Editing a minibinder against a Chitinophaga Cro/C1-type HTH protein

The target is a Cro/C1-type HTH DNA-binding domain-containing protein from Chitinophaga.

Target sequence: MAAKKTGYETIKVLIEAGHIKQFEQIFDTVSRTNMAKDLGMNYQTFIYRLNRPVAFTLDQLFAIAKLVGVERRVIIDLVINQVDSKKRGKS

Starting binder sequence: QLSPRERRNLRRAGRIYRRNMRRFEANGGGPSPAERREVEDLLIALLAAAFGVTEEDFRRFLAQ

The two are predicted to dock like this:
Amino acid sequence: MAAKKTGYETIKVLIEAGHIKQFEQIFDTVSRTNMAKDLGMNYQTFIYRLNRPVAFTLDQLFAIAKLVGVERRVIIDLVINQVDSKKRGKS
Amino acid sequence: QLSPRERRNLRRAGRIYRRNMRRFEANGGGPSPAERREVEDLLIALLAAAFGVTEEDFRRFLAQ
């Protein structure tokens, strides 16, 4: 139950249910410190890239998909949705 | 037809595309044409969005 890598299964369920539609929403329900560690990333670098998801390498994005337990395309689509949302907001 | 800024963005996206595809193949990226196409399509979609170019323009650029 609570011993299952806090947050990752919750993220998967929320994505599959359509409640997470943008990449940044992944990080609302998981320890950012733990995710950075699981990705092998420096914490400071990880935090800076949360607002610029395209700065993650493809390998890092695929690793997030593996941790969460979703297909690679699911993560890529969340990143694209966030990029597209920011373009609309910037006019 | 493409602005200097668009051409610069395509070149930057292209360098990142090639680097990522090399890493994918080096890490045992599947020999299957279908798996490689999937990764290529995902990477093209991501980089086109990131650099503000259309997927059509980026695919055309990569085909050169």

All structures and effects here are computed, not measured, and rest on how a model rates each predicted interface.

1. What does F24Y do in the binder's first helix? Result: The edit is predicted to be neutral, and the starting design remains the incumbent. Neither Phe24 nor its replacement keeps up any contact with the target, so the added hydroxyl appears to find no partner.

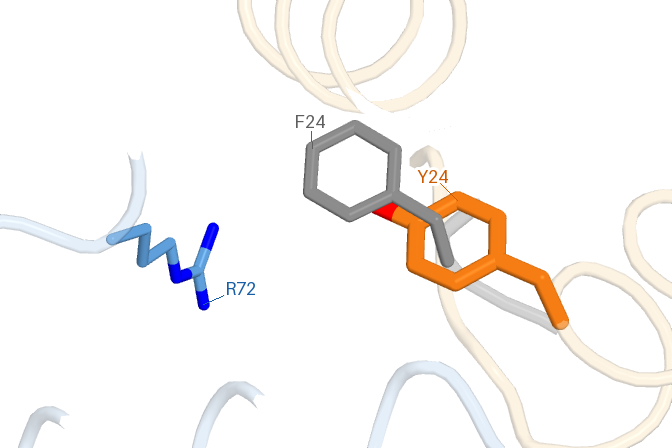
F24Y near target Arg72, with the old side chain in gray, the new one in orange and target residues in blue. Dashes in these pictures mark polar contacts in a single prediction; a bond that most other predictions lack is treated as absent in the text.

2. What does F24H do at the same position? Result: Computed binding goes up, and this design becomes the incumbent. Where Phe24 has no lasting contact, binder His24 brushes target Asp59 and Phe62. Histidine is smaller and has ring nitrogens that can form hydrogen bonds, which may suit an acidic neighbor better than phenylalanine or tyrosine does.

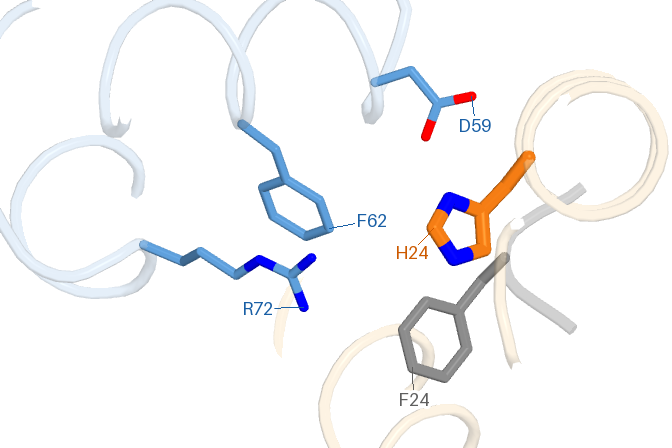
F24H with target Asp59, Phe62 and Arg72.

3. How does the binder respond to N20L+A45I, with an edit in each of its first two helices? Result: The pair is predicted to weaken binding greatly and is dropped. In the incumbent, Asn20 lightly touches target Leu58, and binder Ala45 grazes target Ile80. The variant cannot be placed reliably on the target, so its contacts are unknown, and this step cannot apportion the blame.

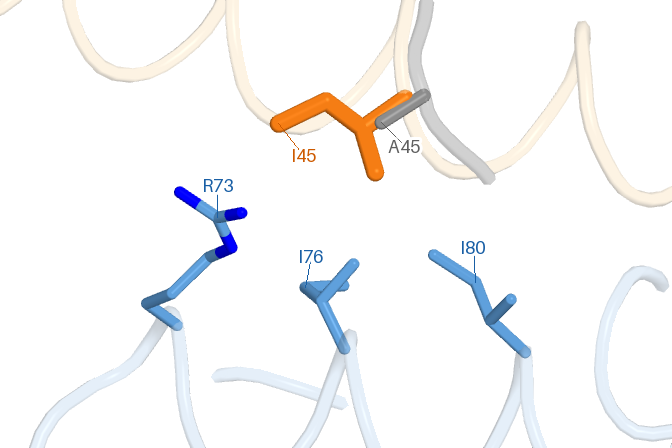
A45I with target Arg73, Ile76 and Ile80.

4. What follows from R23Q+E35R? Result: The combination is computed to be unfavorable, so the incumbent stands. Binder Gln23 keeps the faint contact that Arg23 has with target Asp59 and adds another with target Thr57. In the binder's second helix, Glu35 gives up its salt bridge to target Arg72, and its replacement brings two positive charges together. Repulsion is a plausible cause, though neither edit is tested alone.

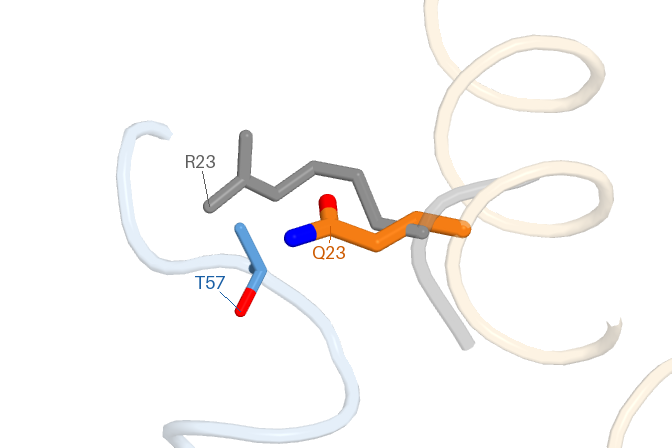
R23Q with target Thr57.

5. What is the effect of A49W, late in the second helix? Result: It is predicted to be very harmful and is discarded. Binder Ala49 rests against target Ile80 while its backbone forms a hydrogen bond with target Lys87. With tryptophan there is no dependable model of the complex, suggesting that this snug spot has no room for a large ring.

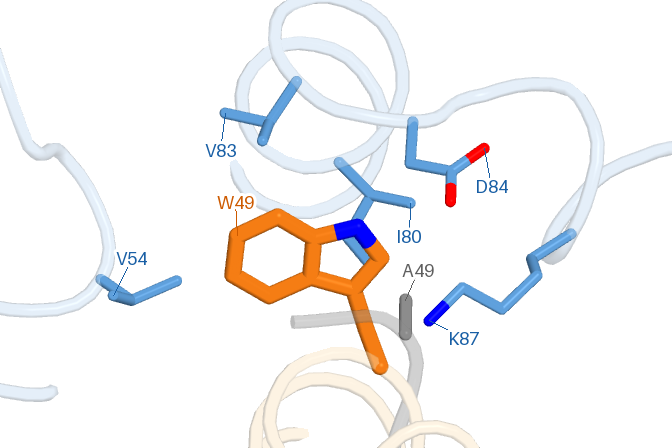
A49W among target Val54, Ile80, Val83, Asp84 and Lys87.

6. What does N20V do on its own? Result: Computed binding goes down sharply, leaving the incumbent in place. Binder Asn20 only grazes target Leu58, yet with valine the binder's placement becomes uncertain. So light a contact does not explain the loss. Valine's branching next to the backbone, often awkward in a helix, may contribute.

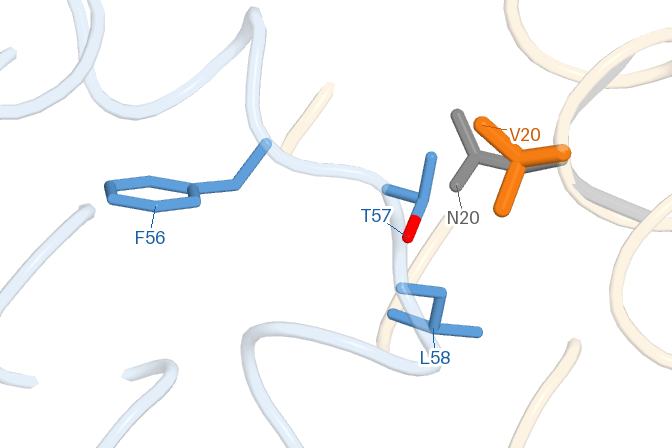
N20V, overlaid on the earlier design's pose, with target Phe56, Thr57 and Leu58.

7. What happens when L46A+A49L swaps two side chains of the second helix? Result: The swap is predicted to be strongly deleterious and is not kept. In the incumbent, Leu46 lies against target Ile76 and Val79, and binder Ala49 against target Ile80. The variant has no trustworthy docked position. It may leave a hollow at one site and crowd the other, but the two effects are not separated.

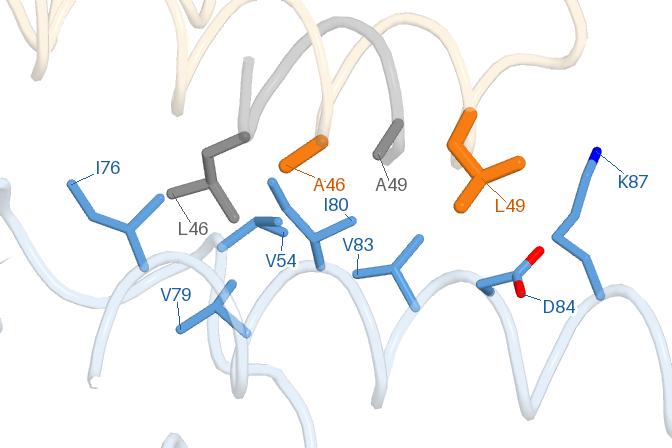
L46A+A49L with target residues including Ile76, Val79, Ile80 and Lys87.

8. How does N20H+H24F fare in the first helix? Result: These edits are computed to be highly unfavorable, and the incumbent stays. Beforehand, binder Asn20 skims target Leu58 and binder His24 skims target Asp59 and Phe62; afterward, no contacts can be assigned with confidence. H24F undoes the edit from step 2, so the loss cannot be laid on N20H alone.

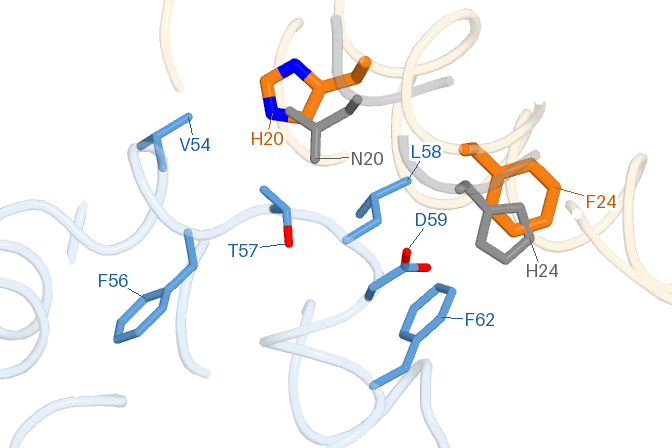
N20H+H24F with target residues including Leu58, Asp59 and Phe62.

9. What comes of A45F in the second helix? Result: This edit is predicted to weaken binding severely and is set aside. Binder Ala45 just reaches target Ile80, whereas the phenylalanine variant settles into no clear arrangement with the target. A need for a small side chain here would fit both this step and the isoleucine in step 3.

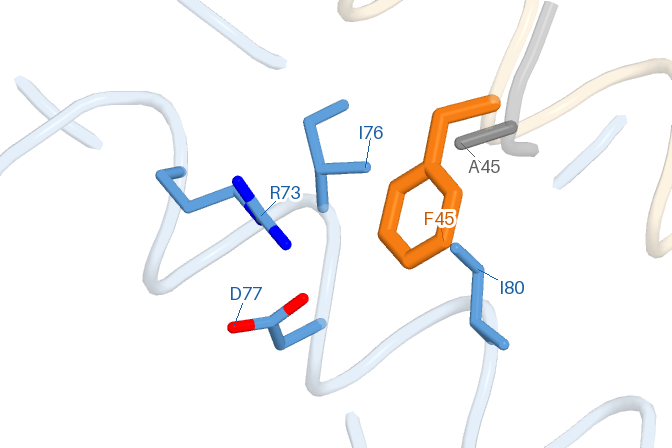
A45F with target Arg73, Ile76, Asp77 and Ile80.

10. What do the two glutamines of E38Q+L46Q do? Result: Computed binding goes far down, and neither edit is carried forward. In the incumbent, Glu38 has marginal contact with target Arg72, and binder Leu46 nestles against target Ile76 and Val79. The variant's placement is unreliable. Removing a charge near arginine and putting a polar amide on a hydrophobic patch could each be costly.

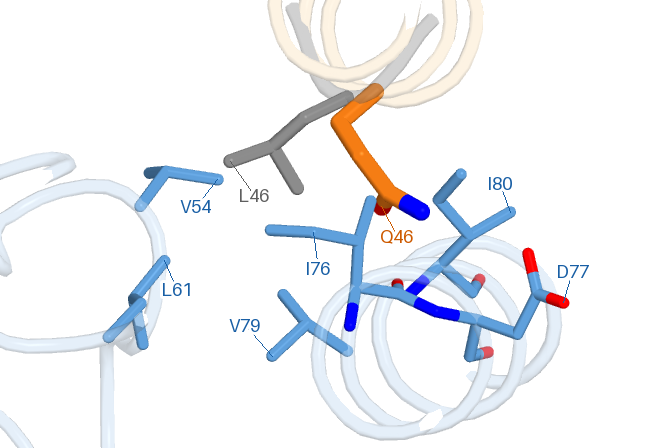
L46Q, overlaid on the earlier design's pose, with target residues including Ile76, Val79 and Ile80.

11. How does A50Y affect the end of the second helix? Result: The edit is predicted to be harmless, but it does not displace the incumbent. Like Ala50, binder Tyr50 sits against target Val54, and it adds packing with target Val83 and a backbone hydrogen bond to target Lys87. There seems to be room for a ring here, although the extra contacts bring no clear gain.

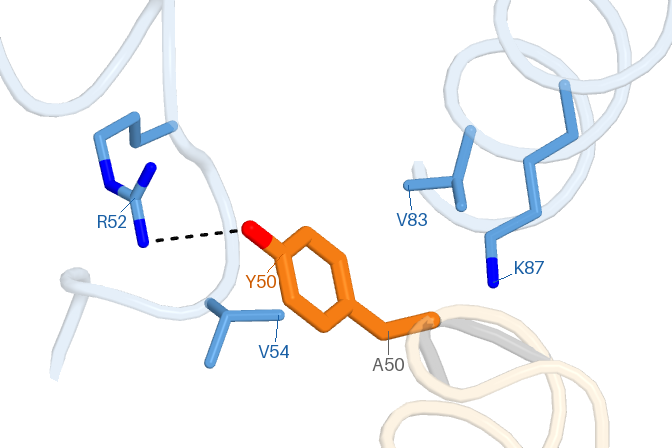
A50Y with target Arg52, Val54, Val83 and Lys87.

12. What is the outcome of H24F+E35Q? Result: The pair is predicted to be very harmful, so the incumbent is retained. The edits remove binder His24, which lightly meets target Asp59 and Phe62, and the charge that binder Glu35 pairs with target Arg72. No reliable complex emerges. Both losses may matter, since glutamine resembles glutamate in shape but cannot form a salt bridge.

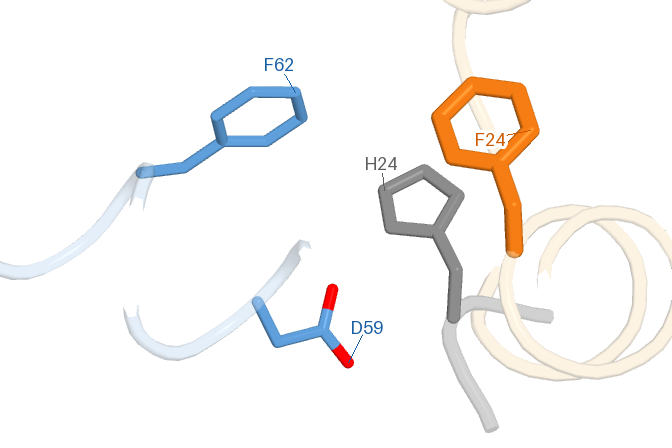
H24F with target Asp59 and Phe62.

13. What does A48D change in the second helix? Result: Computed binding stays about level, and the edit is not adopted. Binder Ala48 has no consistent target contact, while Asp48 just reaches target Lys87, and binder Ala49 gains packing against target Val83. The opposite charges may meet too loosely to count for much.

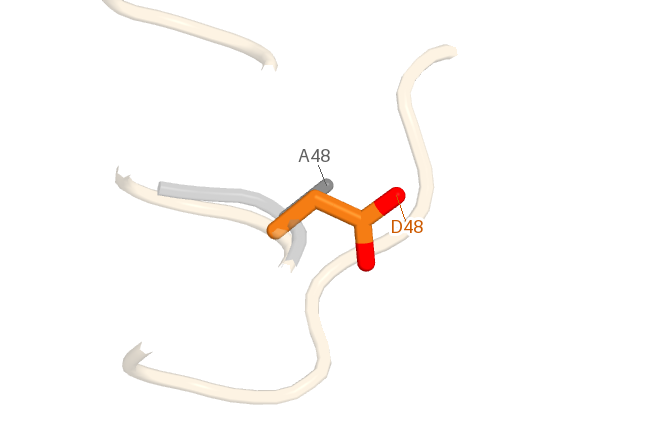
A48D, with no target residue near enough to be drawn.

14. What does E35W do by itself? Result: It is computed to be strongly unfavorable and is dropped. Binder Glu35 forms a salt bridge with target Arg72, and with tryptophan the binder has no well-defined position on the target. Arginine, glutamine and tryptophan at this site all appear in poorer designs, which points to the negative charge being important, though bulk may add to this loss.

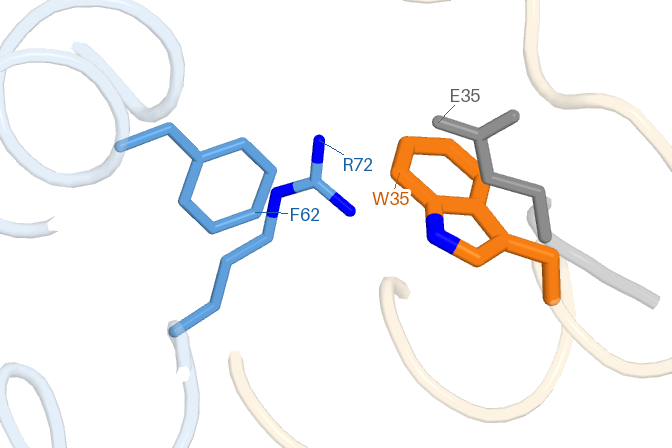
E35W with target Phe62 and Arg72.

15. How does L43G play out in the middle of the second helix? Result: The edit is predicted to strengthen binding and joins His24 in the incumbent. Binder Leu43 presses against target Leu58, which Gly43 hardly reaches, and binder Leu46 also loses its packing with target Ile76. These contacts do not explain the gain. Perhaps removing the side chain lets the binder seat itself differently.

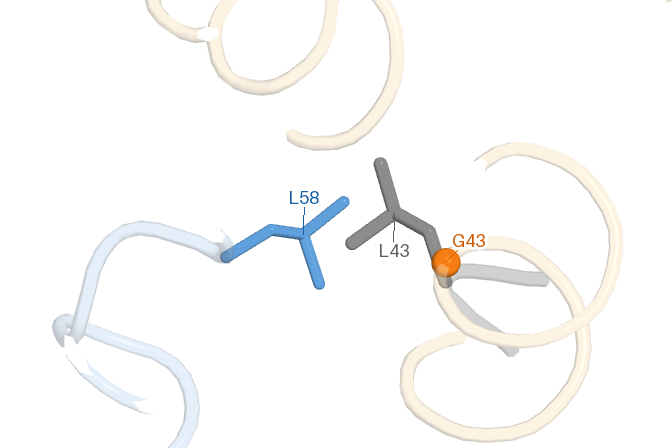
L43G with target Leu58.

16. What does N20I+L46F do in this new background? Result: The combination is predicted to be deleterious and is not kept. Binder Ile20 packs against target Leu58, as Asn20 now does. Binder Leu46 rests on target Val79, while Phe46 also reaches target Val54, Leu58, Leu61 and Ile76. However, the hydrogen bonds that the incumbent's His24 and Asn27 now make to target Asp59 disappear. That loss may outweigh the wider hydrophobic contact, and either edit could cause it.

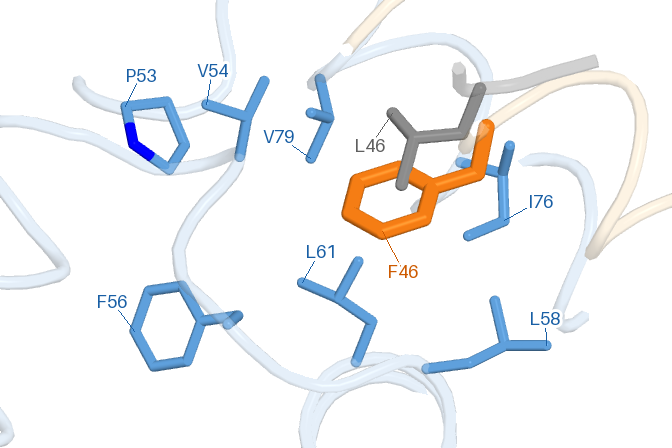
L46F with target residues including Val54, Leu58, Leu61, Ile76 and Val79.

17. What follows from Y17F+G52E, in the first helix and the loop after the second? Result: Together they are predicted to be helpful, and both enter the incumbent. Binder position 17 has no persistent target contact with either ring. Binder Gly52 only brushes target Lys87, whereas Glu52 packs against it. An acidic side chain beside lysine is a reasonable source of the gain, but this step does not isolate it.

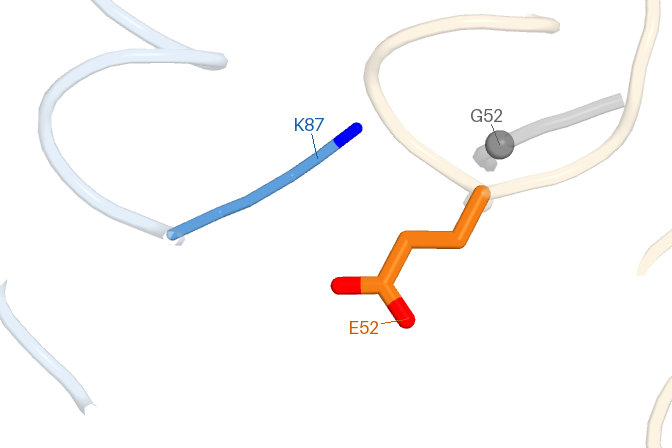
G52E with target Lys87.

18. What is the effect of R23I+E55Q, in the first and third helices? Result: The pair is predicted to be beneficial and is carried forward. Binder Ile23 lies against target Thr57, just as Arg23 does in the preceding design, and binder position 55 makes no stable target contact before or after. Isoleucine might suit the threonine's methyl group, but the contacts reveal neither the cause nor which edit matters.

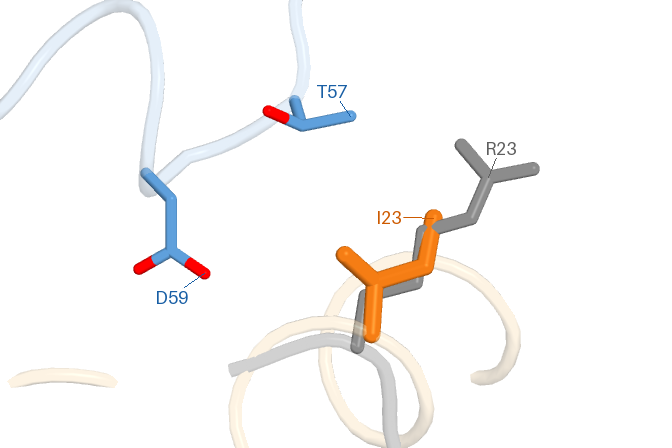
R23I with target Thr57 and Asp59.

The best design overall is the one from step 18, which carries Y17F+R23I+F24H+L43G+G52E+E55Q. It is predicted to bind far better than the starting design, and its interface is modelled with confidence.

Final binder sequence: QLSPRERRNLRRAGRIFRRNMRIHEANGGGPSPAERREVEDLGIALLAAAFEVTQEDFRRFLAQ

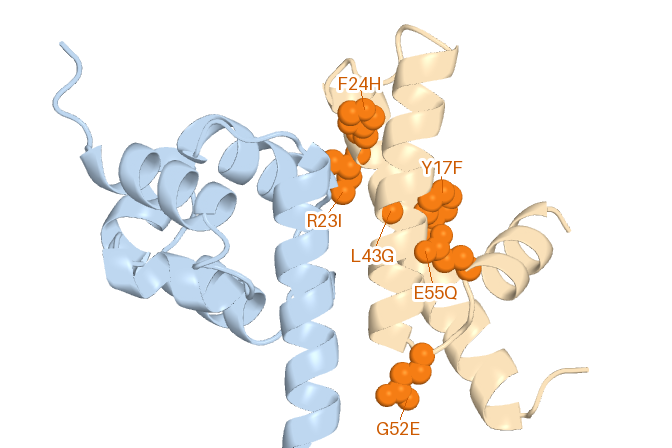
The whole final complex, with the target in pale blue, the binder in pale orange and side chains that differ from the start as orange spheres.

Against this target, the predictions favor a hydrophobic stripe along the binder's second helix. Binder Val39 meets target Phe62, and binder Leu42 lies against target Phe62, Arg72, Arg73 and Ile76. Binder Leu46 covers target Val79 and, once again, Ile76, while binder Leu47 meets target Val54 and binder Ala49 meets target Ile80. Alanine is favored at binder positions 45 and 49, and glycine is preferred to leucine at 43.

Around that stripe, the predictions favor matched polar groups. Binder Glu35 and Glu38 form salt bridges with target Arg72, and binder His24 and Asn27 form hydrogen bonds with target Asp59. Target Lys87 is met by binder Glu52 and the backbone of binder Ala49. In the first helix, binder Asn20 rests against target Leu58 and binder Ile23 against target Thr57.

The predictions argue against large side chains at binder positions 45 and 49, against losing the acid at 35, and against returning to phenylalanine at 24. Every design that replaces binder Asn20 or Leu46 also fares worse, although only N20V tests such a change alone. Extra contacts are not enough in themselves, as those gained at binder positions 48 and 50 leave computed binding about where it is.